The starting design was a 66-residue minibinder with four helices and one strand, set against a DUF5681 domain-containing protein from Rhodobacterales.

Target sequence: MYRSGVLVGIPRAERFAIHKLIVAERRHGGPDQAKARKDRAQAAFLISILAKDRPDDLAEAFEDALSRGPRLRERLEATLARMPESAEGLRGLM

Starting binder sequence: GSEFALFAAEDENTEWVELPGPITKEALLELAKKSKSAKLIAKVMKKDNPDDAIEILRDMVEASKQ

The predicted pose of the binder on its target:
């Protein structure tokens, strides 16, 4: 056999959820508001699932993101201000 | 910048999975059988919209290649 496949890396779901909050903020001021709303919807969905399935891992990912500097914290807070249920869910885990 | 480093750059936060062939829609669905994170996404999205699940899975794979 010449090759068995392609090796791909998959981020942990809880870290990807936090990533979506950041991407949503970066797109909010951009030309495609539909994509920004989609990013927020996907993040809210992932957070709701992970808060129940993996609360400690989600909290750790969120705390890690908040610890990486004031700009990242400001981006996360801006997106979560538009997503009050998700914000409450994340705060409840910490 | 630092936003992408949170999810893409750190080995301990990445599951490495072998997929057959190129990254197609079918390959991404096979990913859901092999990765804990991909399985979770596929499981909860299949009730509503499988195309949305494929999009999320593709984004996850693409995030790790950078």
């Amino acid at each position: 056999m010449y090759r068995s496949g392609v090796l791909v890396g998959i981020p942990r779901a809880e870290r990807f959820a936090i990533h979506k909050l950041i991407v949503a903020e970066r797109r909010h001021g951009g030309p495609d508001q539909a994509k920004a709303r989609k990013d927020r919807a996907q993040a809210a969905f992932l957070i709701s699932i992970l808060a129940k399935d993996r609360p400690d891992d989600l909290a750790e990912a969120f705390e890690d993101a908040l610890s990486r500097g004031p700009r990242l914290r400001e981006r996360l807070e801006a997106t979560l201000a538009r997503m009050p249920e998700s914000a409450e869910g994340l705060r409840g885990l910490m | 910048g630092s936003e992408f480093a949170l999810f893409a750059a750190e080995d301990e936060n990445t599951e490495w999975v072998e997929l057959p062939g190129p990254i197609t829609k079918e390959a991404l669905l096979e990913l859901a059988k092999k990765s804990k994170s991909a399985k979770l996404i596929a499981k909860v999205m299949k009730k509503d919209n499988p195309d949305d699940a494929i999009e999320i899975l593709r984004d996850m794979v693409e995030a790790s290649k950078q």

The binder's strand paired, backbone to backbone, with the target strand running from Val6 to Pro11. Its first helix lay against the target helix bearing Arg15 and His19, while its third and fourth helices covered the target surface around Phe16, Phe45 and Ile49. All structures and binding outcomes described here were computed, and none was tested by experiment. Each variant carried swaps in the binder and was compared with the reference, the best design up to that point.

## Variant 1: positions 4, 15, 55 and 56

The first variant combined p.Phe4Val, p.Glu15Met, p.Glu55Ala and p.Ile56Val. Phe4 had grazed target Arg26, Glu15 had shared a backbone hydrogen bond with target Ile10, Glu55 had formed a salt bridge with target Lys38, and Ile56 had rested on target Gln42.

Against the reference, the variant was predicted to bind far more weakly. No reliable bound arrangement emerged, so the loss could not be traced to any one swap.

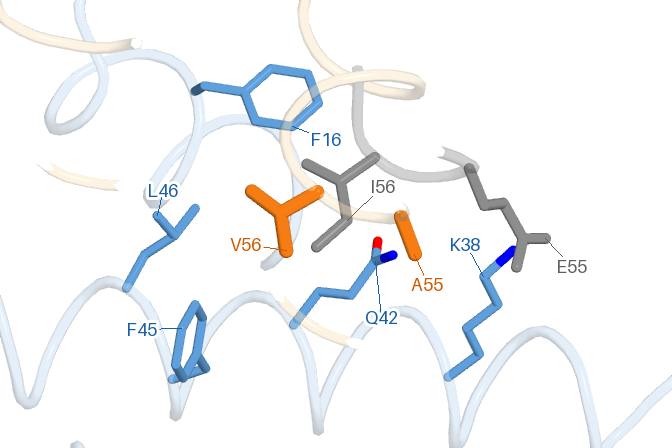
The p.Ile56Val and p.Glu55Ala swaps near target Lys38, Gln42 and Phe45, with old side chains gray, new ones orange and target residues blue. In every panel, a dashed line is a polar contact in that particular model; only those that persist from model to model count as bonds in the text.

## Variant 2: positions 17, 60 and 64

Next came p.Val17Thr, p.Met60Glu and p.Ser64Arg. Val17 had paired with target Val8, Met60 had lain against target Pro11 and Phe16, and Ser64 had hydrogen-bonded to the backbone of target Gly9.

Placed in the reference, these swaps sharply reduced predicted binding, and the binder could not be positioned with confidence. A charge on a nonpolar patch or a bulky arginine beside the strand may have been responsible.

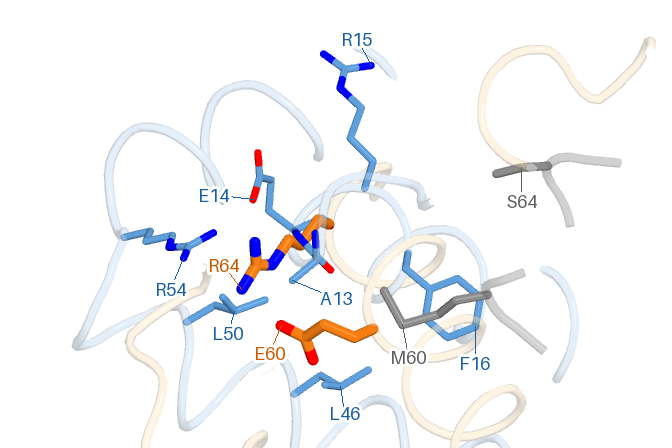
The p.Ser64Arg and p.Met60Glu swaps, laid onto the earlier pose, near target Ala13, Arg15 and Phe16.

## Variant 3: positions 6 and 15

Here p.Leu6Tyr accompanied p.Glu15Ala. Leu6 had touched target Ile18 and Ala65, and Glu15 had paired with target Ile10.

This set underperformed the reference in predicted binding. Tyr6 added contacts with target Arg15 and Arg68 and a hydrogen bond to the backbone of target Ala61. However, Ala15 lost its backbone bond, and binder Glu18 stopped packing against target Gly5. Alanine is a poor strand former, and looser pairing may have outweighed the tyrosine's additions.

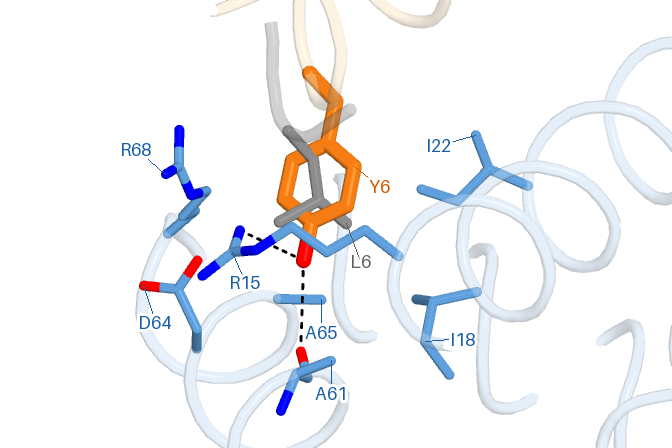
The p.Leu6Tyr swap among target Arg15, Ile18, Ala61, Ala65 and Arg68.

## Variant 4: positions 37, 44, 60 and 64

The swaps were p.Ser37Tyr, p.Val44Trp, p.Met60Asn and p.Ser64Asn. Ser37 had sat against target Arg12 and Ala13, Val44 against target Phe45 and Ile49, Met60 against target Pro11 and Phe16, and Ser64 against target Gly9.

The binding prediction was a large loss, with no dependable model of the complex. The large rings may have crowded the interface, and asparagine may have been a poor substitute for nonpolar methionine.

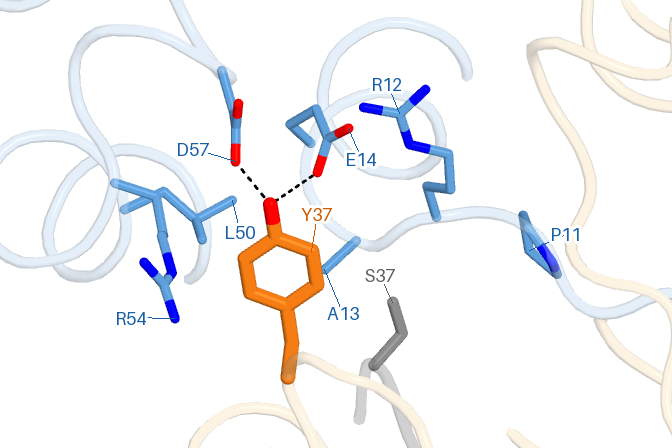
The p.Ser37Tyr swap near target Arg12, Ala13 and Arg54.

## Variant 5: positions 4, 31 and 38

This variant carried p.Phe4Leu, p.Leu31Ile and p.Ala38Gly. Phe4 had brushed target Arg26, Leu31 had met target Ile10, and Ala38 had lacked a lasting partner.

Its modelled binding was about as strong as that of the reference, which was retained. Leu4 settled against target Ile22, Val23 and Arg26, Ile31 kept the existing contact, and Gly38 stayed clear. The extra packing brought no evident advantage.

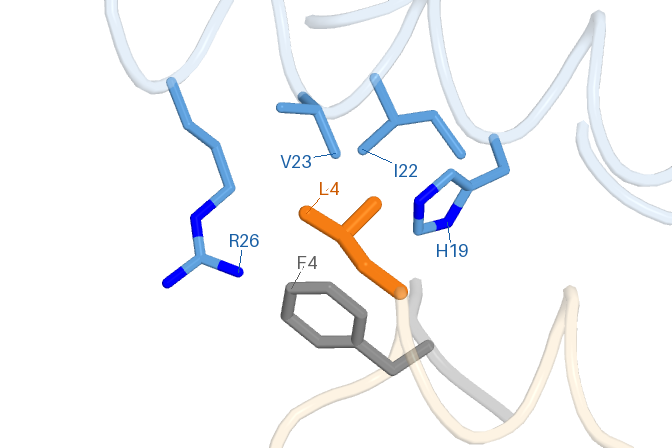
The p.Phe4Leu swap beside target His19, Ile22, Val23 and Arg26.

## Variant 6: positions 7 and 16

Two aromatic residues gave way in p.Phe7Ser and p.Trp16Met. Phe7 had nestled among target Pro11, Arg15, Phe16 and His19, and Trp16 had covered target Leu7, Val8 and Gly9.

The change was roughly neutral for predicted binding and was not kept. Met16 covered the same stretch, whereas Ser7 made no steady contact. Binder Phe4 and Leu6 found new partners in target Ala65 and Arg15, respectively, suggesting that the first helix could adjust and compensate.

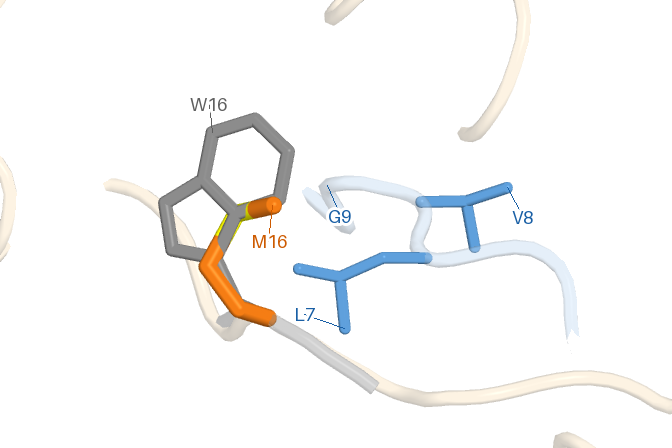
The p.Trp16Met swap over target Leu7, Val8 and Gly9.

## Variant 7: position 19

The lone swap p.Leu19Phe replaced a residue that had bonded to the backbone of target Val6 and leaned on target Val8.

Variant and reference were predicted to bind about equally, so the reference stood. Phe19 preserved both interactions, and its larger ring apparently offered little more than leucine.

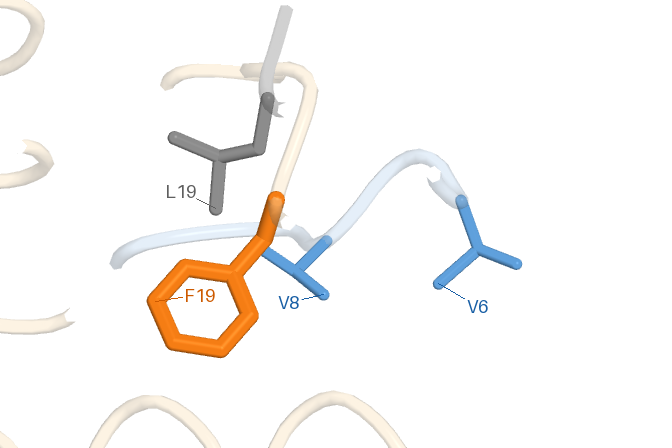
The p.Leu19Phe swap beside target Val6 and Val8.

## Variant 8: positions 15 and 18

Two strand glutamates changed in p.Glu15Met and p.Glu18Leu. Glu15 had paired with target Ile10, while Glu18 had touched target Ser4 and Gly5, hydrogen-bonding to the latter's backbone.

Introduced into the reference, the pair shifted predicted binding very unfavorably, leaving no trustworthy placement. A leucine side chain cannot hydrogen-bond, and removing two acids may have weakened attraction to an arginine-rich target, but neither effect was isolated.

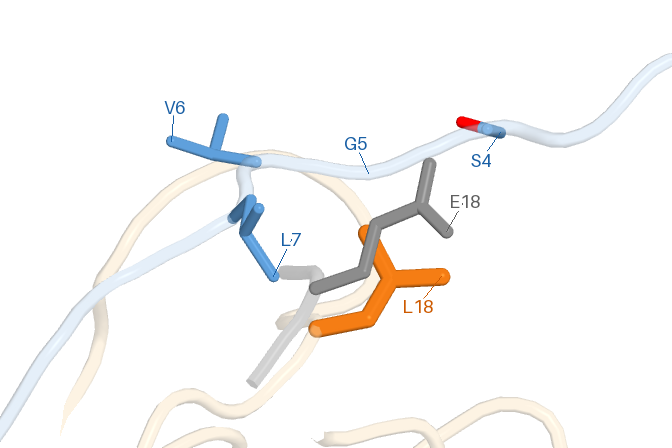
The p.Glu18Leu swap near target Ser4, Gly5, Val6 and Leu7.

## Variant 9: positions 14, 19 and 44

This set comprised p.Thr14Val, p.Leu19Ile and p.Val44Gln. Thr14 had touched target Gly9, Leu19 had engaged target Val6 and Val8, and Val44 had met target Phe45 and Ile49.

It outperformed the reference in predicted binding and replaced it. All three positions kept their partners, and binder Gly21 gained a backbone hydrogen bond with target Ser4, lengthening the pairing. Valine and isoleucine favor extended backbones and may have steadied the strand, although Gln44 could also have contributed.

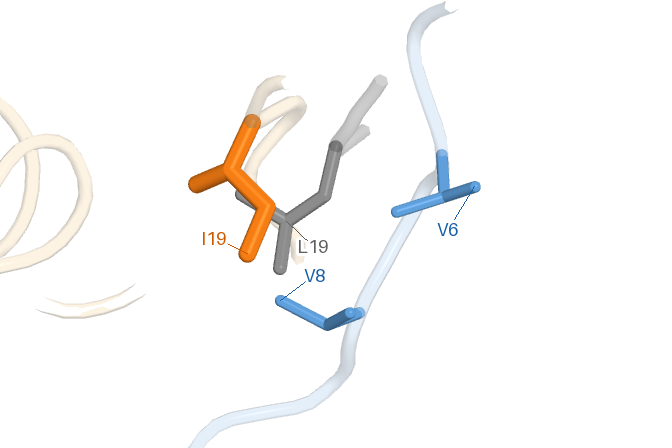
The p.Leu19Ile swap beside target Val6 and Val8.

## Variant 10: positions 13 and 31

The next pair was p.Asn13Leu and p.Leu31Arg. Asn13 had hydrogen-bonded to target Arg15 and the backbone of target Arg12, and Leu31 had rested on target Ile10.

The computed verdict on binding was a heavy loss, and no credible complex formed. Leucine may have removed a useful polar contact, while arginine probably brought charge into a nonpolar site.

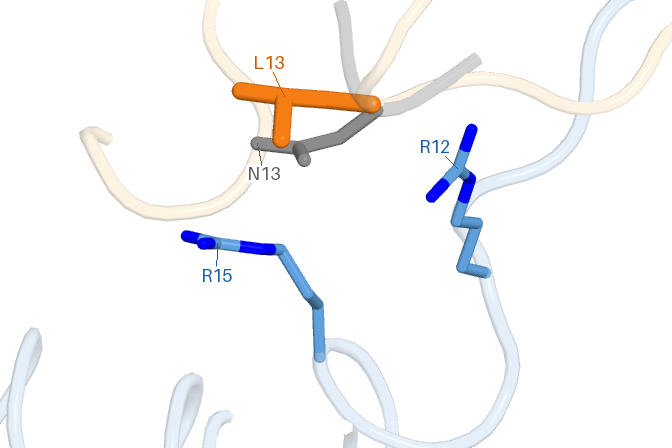
The p.Asn13Leu swap near target Arg12 and Arg15.

## Variant 11: positions 1, 3, 8 and 52

This variant joined p.Gly1Ser, p.Glu3Ala, p.Ala8Leu and p.Asp52Ile. In the reference, Gly1 had no regular partner, and the others had only skimmed the surface: Glu3 at target Arg75, Ala8 at target Pro11 and His19, and Asp52 at target Lys38.

Modelled binding was stronger in the variant, which became the reference. Leu8 filled the site formed by target Pro11, Arg15, Phe16 and His19, originally held by binder Phe7, which now reached target Ala61. Ile52 met target Ala41, Gln42 and Phe45, the Ala3 backbone bonded to target Arg68, and Ser1 remained free. Burial of more nonpolar surface was a likely reason, though the credit belonged to the whole set.

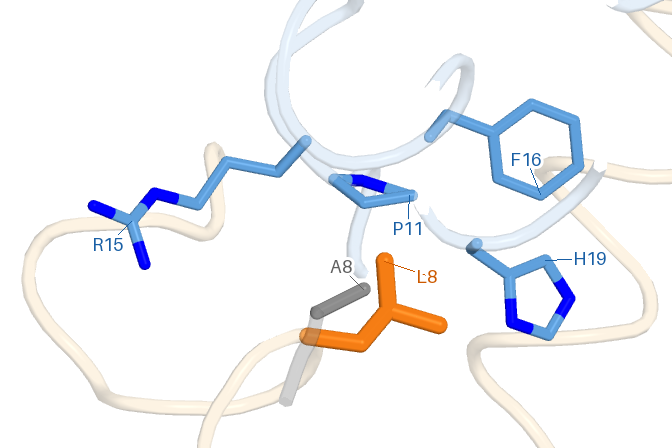
The p.Ala8Leu swap among target Pro11, Arg15, Phe16 and His19.

## Variant 12: position 15

The swap p.Glu15Arg reversed the charge of the residue paired with target Ile10.

The change was about neutral for predicted binding and was set aside. Arg15 kept the backbone hydrogen bond, suggesting that the pairing did not require an acid here.

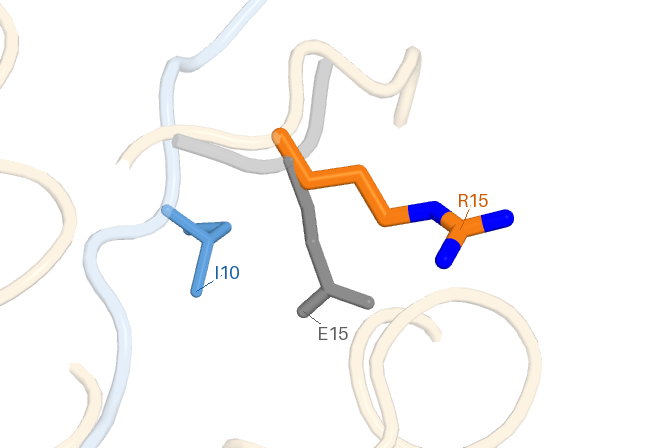
The p.Glu15Arg swap opposite target Ile10.

## Variant 13: position 4

Now p.Phe4Leu was tried alone. In this reference, Phe4 had contacted target His19, Ile22 and Leu72.

Compared with the reference, the variant was expected to bind more tightly, and it was carried forward. Leu4 kept target His19 and Ile22 but lost target Leu72, so the contacts did not explain the gain. The swap had been part of neutral variant 5, so its value perhaps depended on the accompanying sequence.

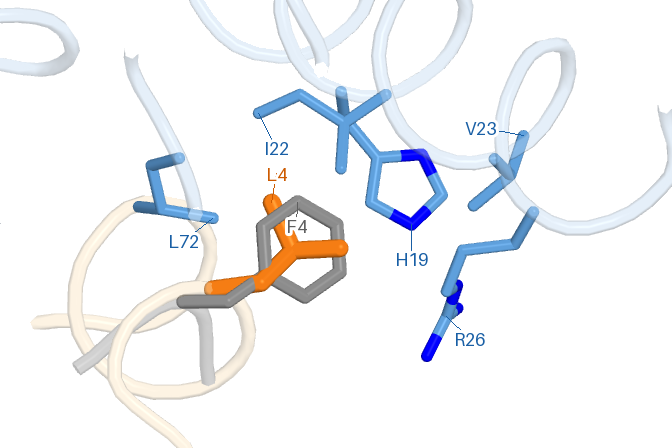
The p.Phe4Leu swap near target His19, Ile22 and Leu72.

## Variant 14: positions 15, 55 and 60

The swaps p.Glu15Leu, p.Glu55Asp and p.Met60Ile came together. Glu15 had paired with target Ile10, Glu55 had made polar bonds to target Lys38 and Gln42, and Met60 had covered target Pro11 and Phe16.

Added to the reference, they greatly weakened predicted binding. Leu15 retained the backbone bond, and Ile60 kept methionine's partners while adding target Ile10. Asp55 lost the salt bridge and scarcely reached target Gln42. Its shorter side chain was a plausible cause, although the other swaps could not be cleared.

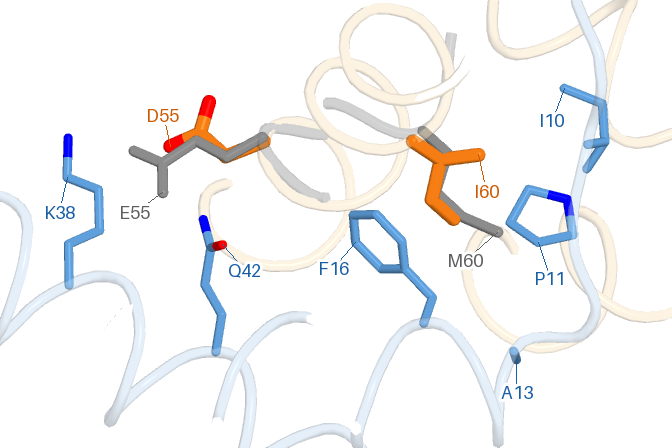
The p.Met60Ile and p.Glu55Asp swaps with target Pro11, Phe16, Lys38 and Gln42.

## Variant 15: positions 7 and 40

Here p.Phe7Gln joined p.Leu40Ile. Phe7 had by now lodged among target Arg15, Ile18, Ala61, Asp64, Ala65 and Arg68, and Leu40 had touched target Leu50, Asp53 and Arg54.

The pair fell short of the reference in predicted binding. Ile40 stayed in contact, but Gln7 disengaged, and the salt bridge from binder Glu10 to target Arg68 disappeared. Although the ring had seemed dispensable in variant 6, it may have become an anchor in its new location.

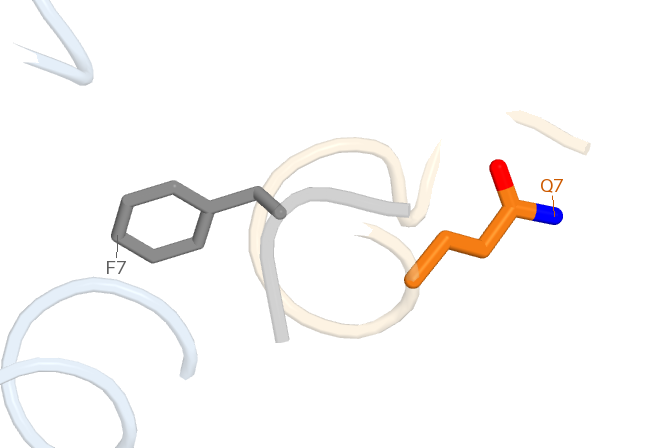
The p.Phe7Gln swap, with the old binder laid onto the new pose and no target residue near enough to draw.

## Variant 16: position 23

The swap p.Ile23Thr altered a loop residue that had only brushed target Val6.

The binding prediction was essentially unchanged, and the reference stayed. Thr23 made no persistent contact, consistent with a peripheral position.

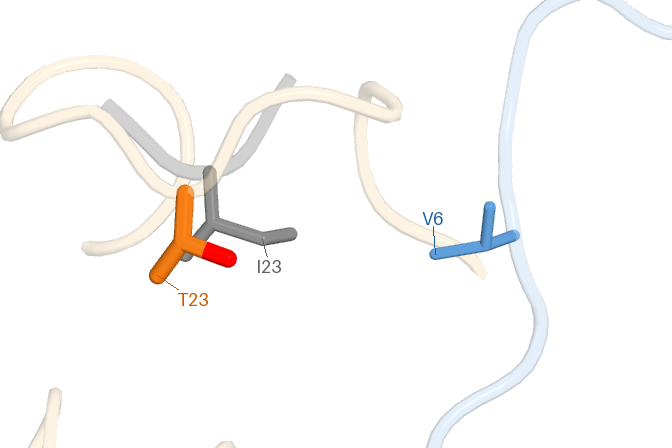
The p.Ile23Thr swap near target Val6.

## Variant 17: positions 41 and 64

This variant paired p.Ile41Leu with p.Ser64Val. Ile41 had pressed against target Leu46, and Ser64 against target Val8 and Gly9.

Predicted binding was stronger than in the reference, and both swaps were kept. Val64 lay on target Gly9 and Pro11, while Leu41 only grazed target Phe45 and Leu46. Binder Leu40 and Met60 took up contact with target Ala13 as binder Ser37 released it. Better nonpolar packing around the strand's end may have helped, but the swaps were not separated.

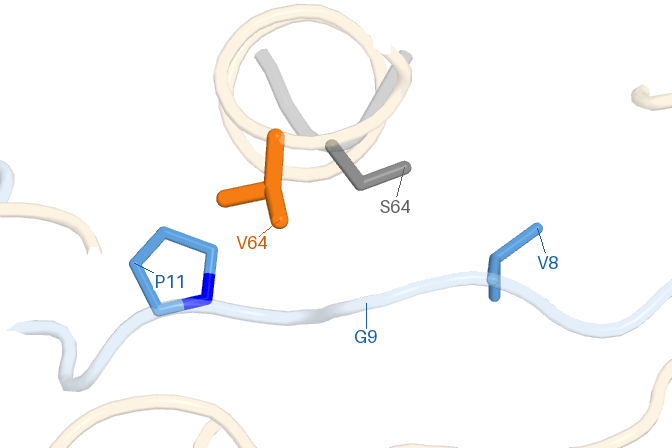
The p.Ser64Val swap beside target Val8, Gly9 and Pro11.

## The resulting design

Variant 17 was the best overall, with a confidently modelled interface and far better predicted binding than the start. It accumulated the swaps of variants 9, 11, 13 and 17.

Final binder sequence: SSALALFLAEDENVEWVEIPGPITKEALLELAKKSKSAKLLAKQMKKDNPDIAIEILRDMVEAVKQ

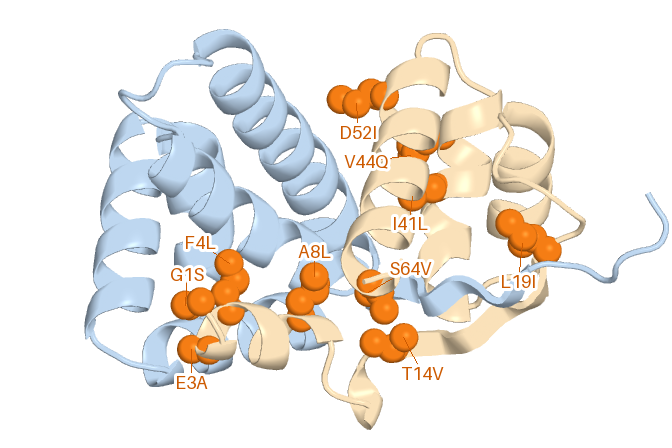
The whole final complex, with the target pale blue, the binder pale orange and side chains that differ from the start as orange spheres.

The predictions favored a binder strand that paired through positions 15, 17 and 19 with target Ile10, Val8 and Val6, with β-branched residues at 14, 17 and 19. Position 15 accepted a long side chain of either charge, whereas every variant with a nonpolar residue there fared worse, always alongside other swaps.

Around the strand, they favored nonpolar binder side chains: Leu4 against target His19 and Ile22, Phe7 between target Ile18 and Ala65, Leu8 and Met60 on target Pro11 and Phe16, Leu31 on target Ile10, Ile52 on target Phe45, and a compact Val64 over target Gly9. Of the retained swaps, only p.Phe4Leu was tested alone. Polar binder residues suited the target's arginines, with Glu10 at target Arg68 and Asn13 at target Arg12 and Arg15.

On the evidence of combined swaps, the predictions argued against charge at binder position 31, large rings at 37 and 44, and larger polar residues at 64. They also disfavored replacing binder Met60, shortening Glu55, turning Asn13 or Glu18 into leucine, and removing the Phe7 ring once it sat between the target's helices.